# Nanobody substitutions at the surface of an Enterobacterales toxin

The surface covered by this nanobody ran across helices, a strand and adjoining loops of a toxin from Enterobacterales. It combined exposed hydrophobic side chains with polar groups and backbone atoms available for hydrogen bonding.

Target sequence: MYKLSGKAVEDFRGIYDYTLGKFGEEQADRYTDSLGIFLDTLSQMPEIGQDYDAIPEVKKIAFRFHTVYYVIRVDDILIARILHQLMEPRRHW

Starting nanobody: QVQLVETGGGLVQPGGSLRLSCTASGFIFSDDLMTWYRQAPGKQRELVAVIIPSTGRTNYTDSVRGRFTISRDNTKNMVYLQMNSLKPEDTAVYYCNVASEPSWGQGTQVTVSS

Structure prediction before any mutation:
Amino acid sequence: MYKLSGKAVEDFRGIYDYTLGKFGEEQADRYTDSLGIFLDTLSQMPEIGQDYDAIPEVKKIAFRFHTVYYVIRVDDILIARILHQLMEPRRHW
Amino acid sequence: QVQLVETGGGLVQPGGSLRLSCTASGFIFSDDLMTWYRQAPGKQRELVAVIIPSTGRTNYTDSVRGRFTISRDNTKNMVYLQMNSLKPEDTAVYYCNVASEPSWGQGTQVTVSS
């Protein structure tokens, strides 16, 4: 099980809106559906991600054109941010 | 679209070994997860092992950790599941998939019985 932070909800919506505007509804649905399925799989084996050196206890994993930043919790994972790979990670998010 | 074909299943005795193969055709994003799932009769499909193709990082469900090894052959576009110390509870149909775009084929049957 995964949960989205408030900023991650906005990140996810922005991914949908950008894809919708650039490529249309079908592609926006496919990309965000695939992202959701990927996040669910990640939540089942969350240690697969790489440590994010800039922020303690945060892990990162690539998904296509984005990097997912998350924290492992007792019963779930919290998705902190979902940022485009060409963006520099914000130092204080 | 990626097509994935599982092979290598069979009947083995408890304590035996089997090596499953997953042959991929088509494009696989190097920053996705390649997965092995299994489904025993009357049970829900469960994730067994994962590997990140680009880095080779792996992880496993607790029930198979130390007995199963997932690996990839980059030269053959193949993923493997080496299964050692097999137990009757490992009896299932095993499926290979890509985490973001699952495509459930026929799988390969593994039966562990004396």

Residues are numbered sequentially along each chain, not by an antibody convention. The structures and all effects on binding were a model's estimates, presumably reasonable but never measured.

On the target, S34, I37, F38, T41, Q44, E47 and I48 lay in helices, I61, A62 and F63 in a strand, and M45, G49, Q50, R64, F65 and Q85 in loops. The binder met this surface with its three complementarity-determining regions (CDRs) and framework residue L47. Each variant was built from and compared with the best design so far, called the parent. Residues belong to the binder unless assigned to the target.

## N59->H

Following N59->H, predicted binding to the target was greatly reduced. In CDR2, N59 had rested against target M45, whereas the variant had no reliable docked structure. The larger, rigid histidine ring may have fitted poorly there.

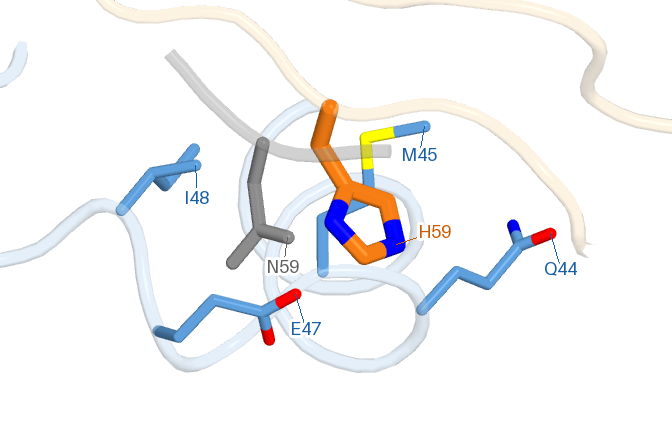
N59->H is shown near target Q44, M45, E47 and I48, with the old side chain gray, the new one orange and target residues blue. Each close-up shows one of several predicted models, with close polar atoms joined by dashes; the discussion ignores those that don't recur across predictions.

## I52->Y

As far as modelled binding went, I52->Y was highly detrimental. I52, in CDR2, had lain against target I48 and I61. With tyrosine the model could not settle on a complex, suggesting too little room for an aromatic ring.

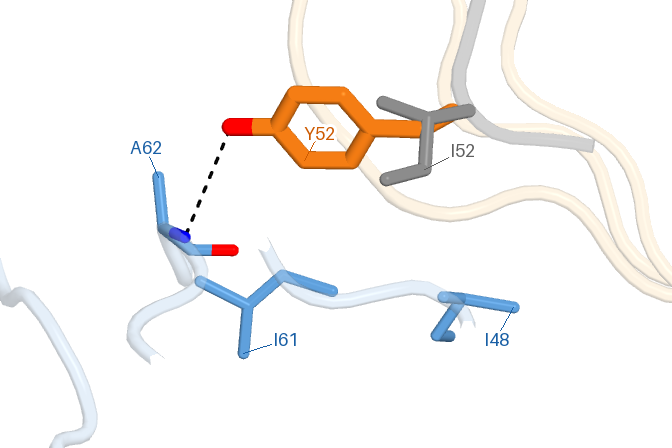
I52->Y is shown beside target I48, I61 and A62.

## L33->G and P102->Y

Against the target, L33->G with P102->Y made for a much worse predicted binder. L33 in CDR1 had covered target F38 and I48, while P102 in CDR3 had met target I37. The variant could not be placed with confidence. Glycine removed a hydrophobic side chain and tyrosine replaced a loop-stiffening residue, so either could have been responsible.

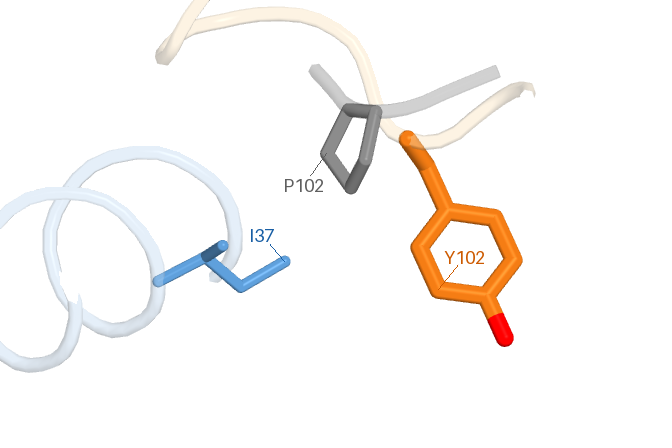
P102->Y is shown near target I37, with the variant laid onto the parent's pose.

## S100->N

With S100->N, recognition of the target was expected to deteriorate. S100, in CDR3, had touched target F63 and hydrogen-bonded to target R64 and, through its own backbone, to target S34. Asparagine kept the backbone bond and lay against target S34, F38 and F63, but the bond to R64 disappeared, as did the salt bridge from binder E101 to that arginine. Those losses need not have been the cause, since the longer, polar amide may simply have suited its aromatic neighbors poorly.

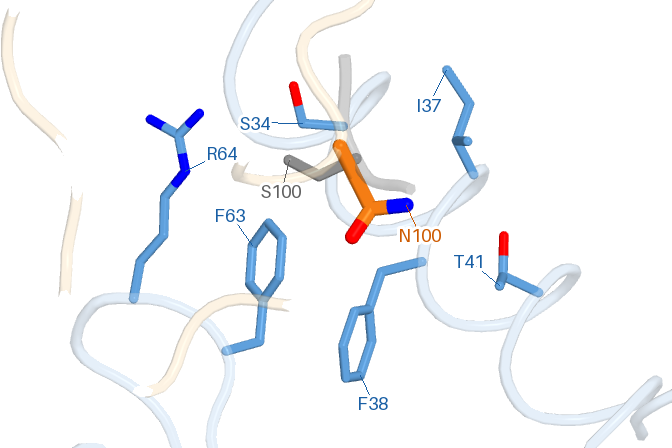
S100->N is shown among target S34, F38, F63 and R64.

## P53->L and R57->F

Once P53->L and R57->F were in the sequence, computed affinity was far lower, and no dependable complex emerged. Within CDR2, P53 had made no lasting contact, but R57 had leaned on target I48 and hydrogen-bonded to the backbone of target E47, I48 and G49. Phenylalanine cannot donate such bonds, making it the likelier culprit, although the pair did not isolate it.

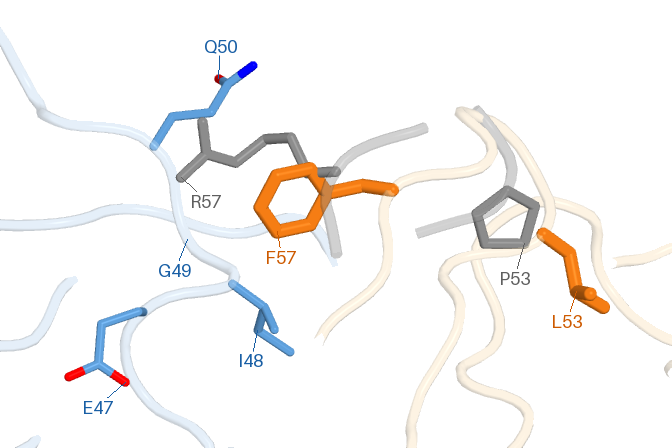
R57->F and P53->L are shown with target E47, I48, G49 and Q50.

## T55->N

According to the model, T55->N likely enhanced binding. Neither side chain at this CDR2 position made steady contact with the target, so contacts did not explain the gain. Asparagine readily adopts turn conformations and may have helped shape the loop. This variant became the parent.

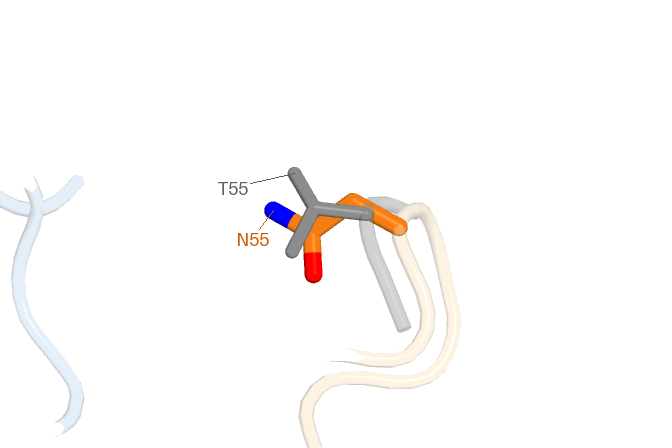
T55->N is shown with no target residue close enough to be drawn.

## A99->V

Following A99->V, modelled binding was reduced. A99, in CDR3, had sat against target T41. Valine also reached target I37 and F38, but neighboring S100 no longer rested on target S34. The branched side chain may have nudged the loop away from the helix, offsetting the added hydrophobic contact.

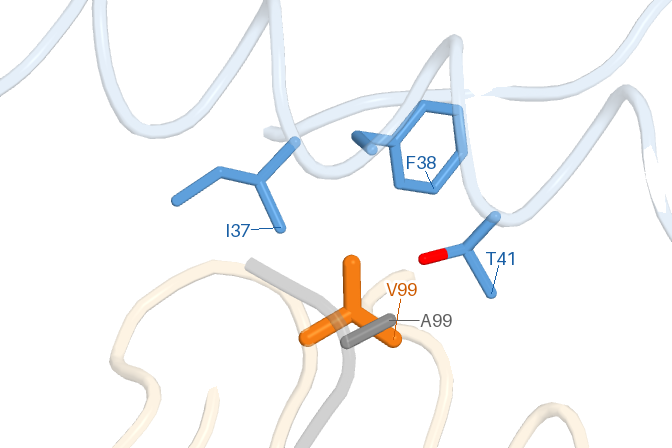
A99->V is shown against target I37, F38 and T41.

## D31->R and I52->F

For predicted binding, D31->R with I52->F was severely detrimental, leaving no trustworthy docking. D31 in CDR1 had touched target A62 and hydrogen-bonded to the backbone of target R64, while I52 had contacted target I48. Arginine could have been repelled by R64, and phenylalanine repeated the bulk of the earlier tyrosine. Their effects could not be separated.

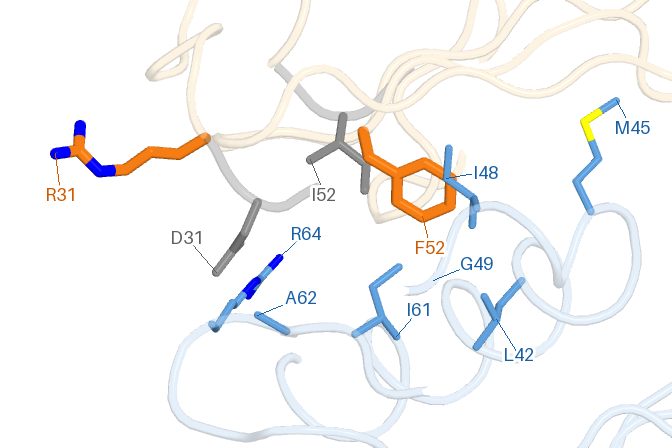
I52->F and D31->R are shown near target I48, I61, A62 and R64, with the variant laid onto the parent's pose.

## S100->T

Against the target, S100->T made for an essentially unchanged binder in the model, and the parent was retained. Threonine kept serine's contacts with target S34 and F63, and both it and A99 now met target F38. The hydrogen bonds to target S34 and R64 were lost, along with the E101 salt bridge. Extra nonpolar contact may have compensated. Because asparagine had also broken the links to R64, their loss alone seemed insufficient to explain its poorer result.

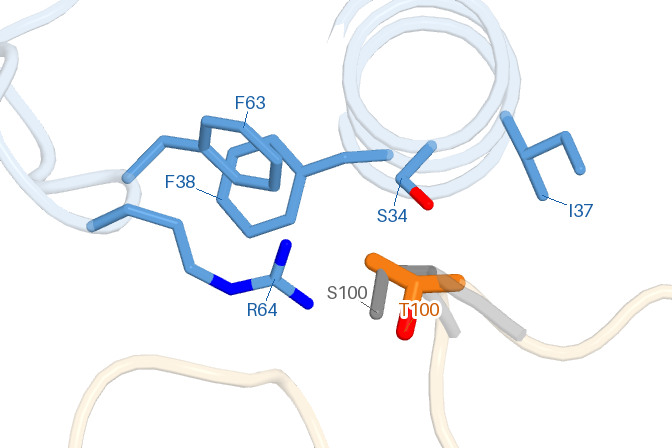
S100->T is shown among target S34, F38, F63 and R64.

## F29->S

With F29->S, recognition was predicted to continue about unaltered. The CDR1 phenylalanine had lain against target R64, which serine only grazed, and D31 lost its hydrogen bond to that arginine's backbone. An aromatic ring was apparently dispensable in this parent, but the substitution offered no advantage and was not kept.

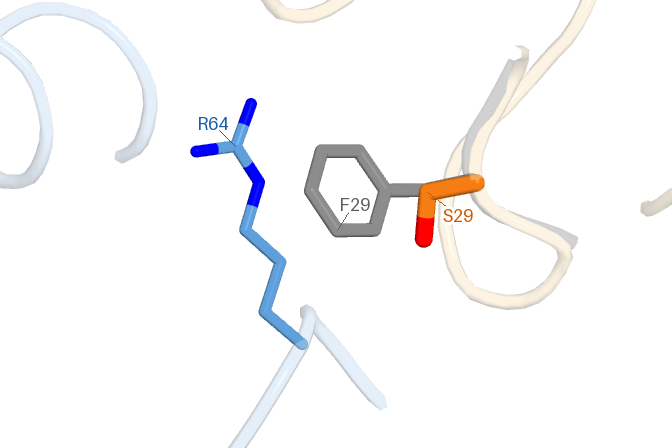
F29->S is shown beside target R64.

## D32->F

Once D32->F was in place, expected affinity was much lower. D32, in CDR1, had only brushed target F38, yet the variant yielded no convincing complex. So slight a contact did not account for the result. The aspartate may instead have supported the loop's conformation.

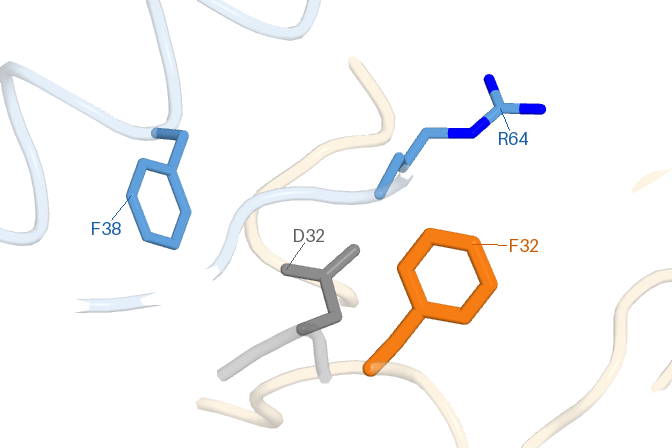
D32->F is shown near target F38 and R64.

## V50->T and T58->I

The model indicated that V50->T with T58->I likely diminished binding. In CDR2, position 50 still contacted target M45 and I48, and position 58 remained at the fringe of target I48. Threonine resembles valine in shape but puts a hydroxyl against that nonpolar patch, a plausible cost. The unchanged contacts could not establish which substitution mattered.

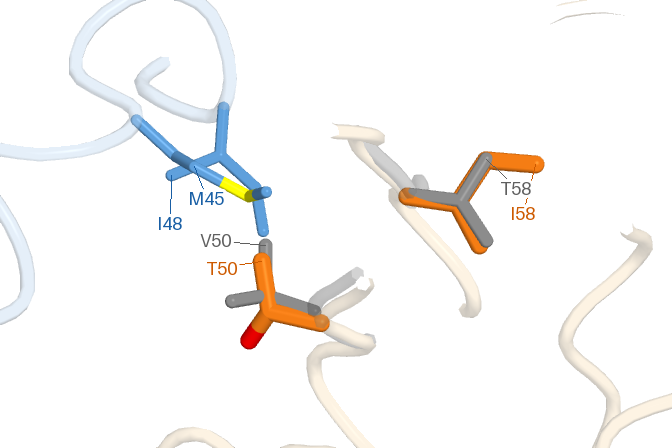
V50->T and T58->I are shown with target M45 and I48.

## D31->N

Following D31->N, predicted binding was enhanced. Asparagine preserved the contact with target A62 and the hydrogen bond to the backbone of target R64. It also settled against target F63 and R64 and gained a backbone-to-backbone bond with the latter, although S100 lost its backbone bond to target S34. A neutral amide is cheaper to bury than a carboxylate, which may have let CDR1 sit closer. This variant, still carrying N55, became the parent.

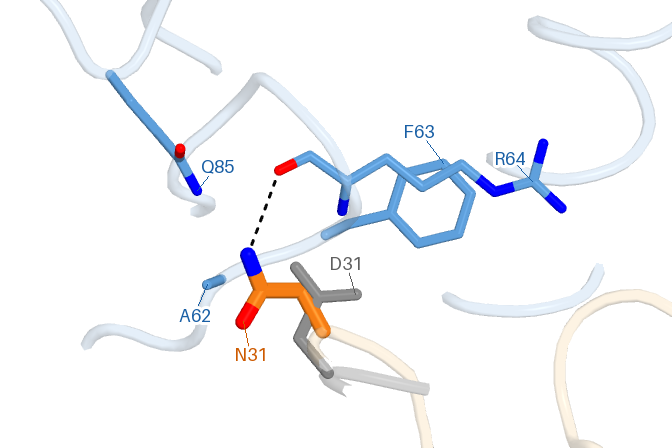
D31->N is shown with target A62, F63, R64 and Q85.

## E101->D

As far as computed binding went, E101->D was roughly neutral and was not adopted. E101, in CDR3, had formed a salt bridge with target R64. The shorter aspartate lost it and merely skimmed target I37. Exposed ion pairs compete with water, which may explain why this one seemed to contribute little.

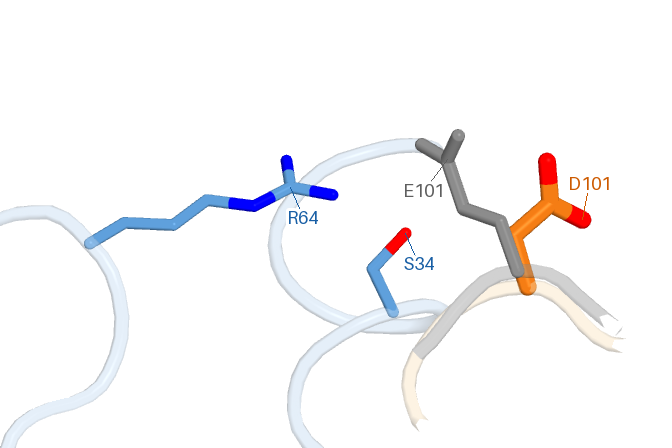
E101->D is shown near target S34 and R64.

## F29->L

Against the target, F29->L made for a worse predicted binder. Leucine did not maintain phenylalanine's contact with target R64. Elsewhere, N59 gained contact with target M45 and R57 lost contact with target Q50, hinting at a shifted binder. Since serine had been tolerated in an earlier parent, loss of the ring was not a complete explanation.

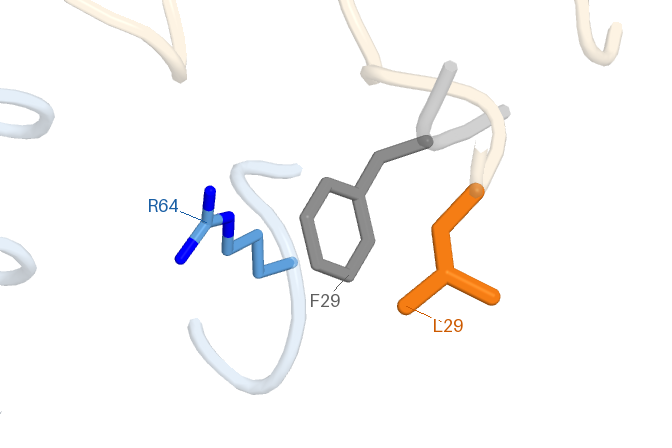
F29->L is shown beside target R64.

## D32->S

With D32->S, recognition was expected to deteriorate sharply. D32 had made only marginal contact with target F38, F63 and R64, but the serine variant could not be docked reliably. Both a small and a large replacement had now fared badly, pointing to a structural or electrostatic role for aspartate rather than a simple size limit.

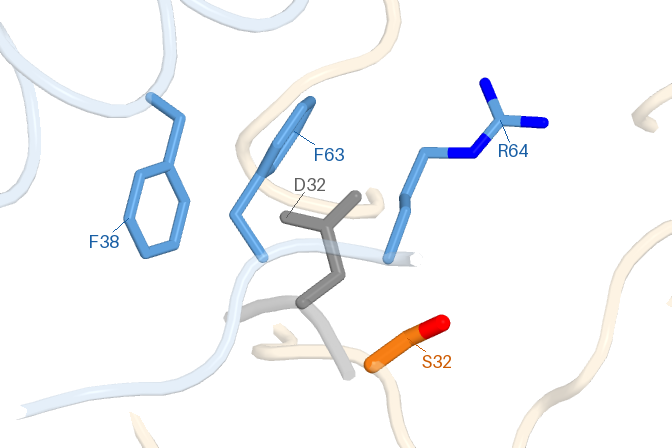
D32->S is shown near target F38, F63 and R64.

## I52->D and P53->L

Once I52->D and P53->L were in the sequence, modelled affinity was higher. Aspartate only lightly touched target I48 and I61, where isoleucine had nestled, and position 53 still had no steady contact. Meanwhile, L33 gained contact with target I61, perhaps through a small rearrangement. Neither substitution could be credited alone, but position 52 evidently did not have to be hydrophobic. Tolerance of L53 also strengthened the suspicion that R57->F had caused the earlier loss. The variant became the parent.

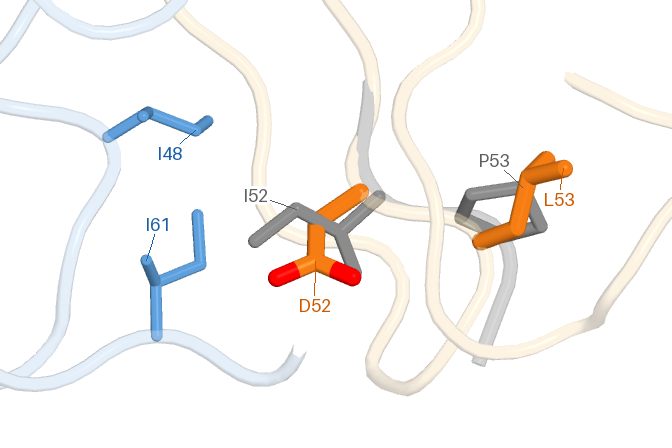
I52->D and P53->L are shown with target I48 and I61.

## A99->Q

By the model's estimate, A99->Q likely diminished binding. Glutamine kept the contact with target T41 and added a hydrogen bond to it. N31 also bonded to target Q85, and N59 met target M45. However, L33 left target I61, while S100 left target S34 and traded its hydrogen bond to target R64 for simple contact. As with valine, a larger side chain seemed to displace neighbors despite its new interactions.

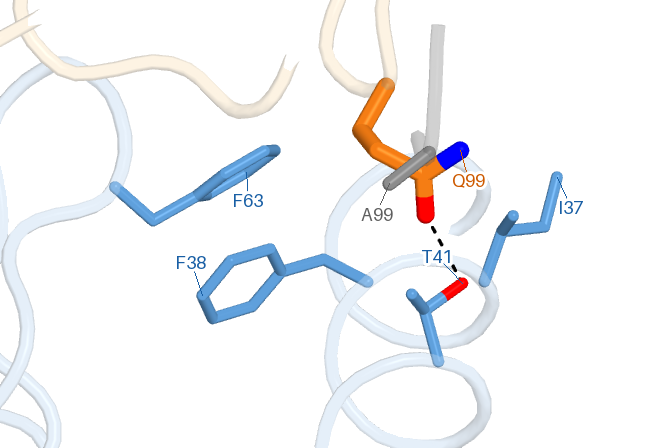
A99->Q is shown among target I37, F38, T41 and F63.

## The resulting design

The best design combined D31->N, I52->D, P53->L and T55->N. It had a confidently modelled interface and was predicted to bind far better than the starting nanobody.

Final nanobody: QVQLVETGGGLVQPGGSLRLSCTASGFIFSNDLMTWYRQAPGKQRELVAVIDLSNGRTNYTDSVRGRFTISRDNTKNMVYLQMNSLKPEDTAVYYCNVASEPSWGQGTQVTVSS

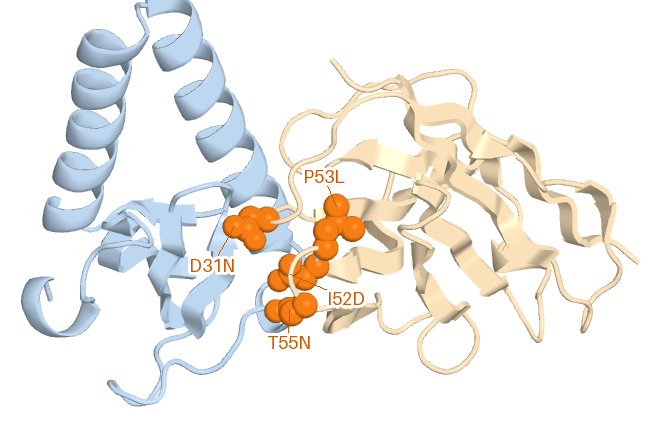
The final complex is shown with the target pale blue, the binder pale orange and side chains that differ from the start as orange spheres.

## What the predictions favored against this target

The predictions favored nonpolar cover for the hydrophobic surface, with L33 on target F38 and I61, V50 on target M45 and I48, and P102 on target I37. These were varied only in pairs, and L47, on target Q44 and M45, was never varied, so their individual importance remained uncertain.

Hydrogen bonds to the target's backbone appeared to anchor this cover. Neutral N31 was preferred over aspartate beside target R64, and R57 bonded to target I48 and G49. Small side chains suited CDR3, with alanine at 99 against target T41 and serine or threonine at 100 against target F63. The E101 salt bridge appeared optional.

The model also favored keeping D32 despite its slight contact, and adopting N55 and the D52/L53 pair. It disfavored aromatic bulk at 52, histidine at 59, leucine at 29, asparagine at 100 and enlargement at 99, even when the new side chain added contacts.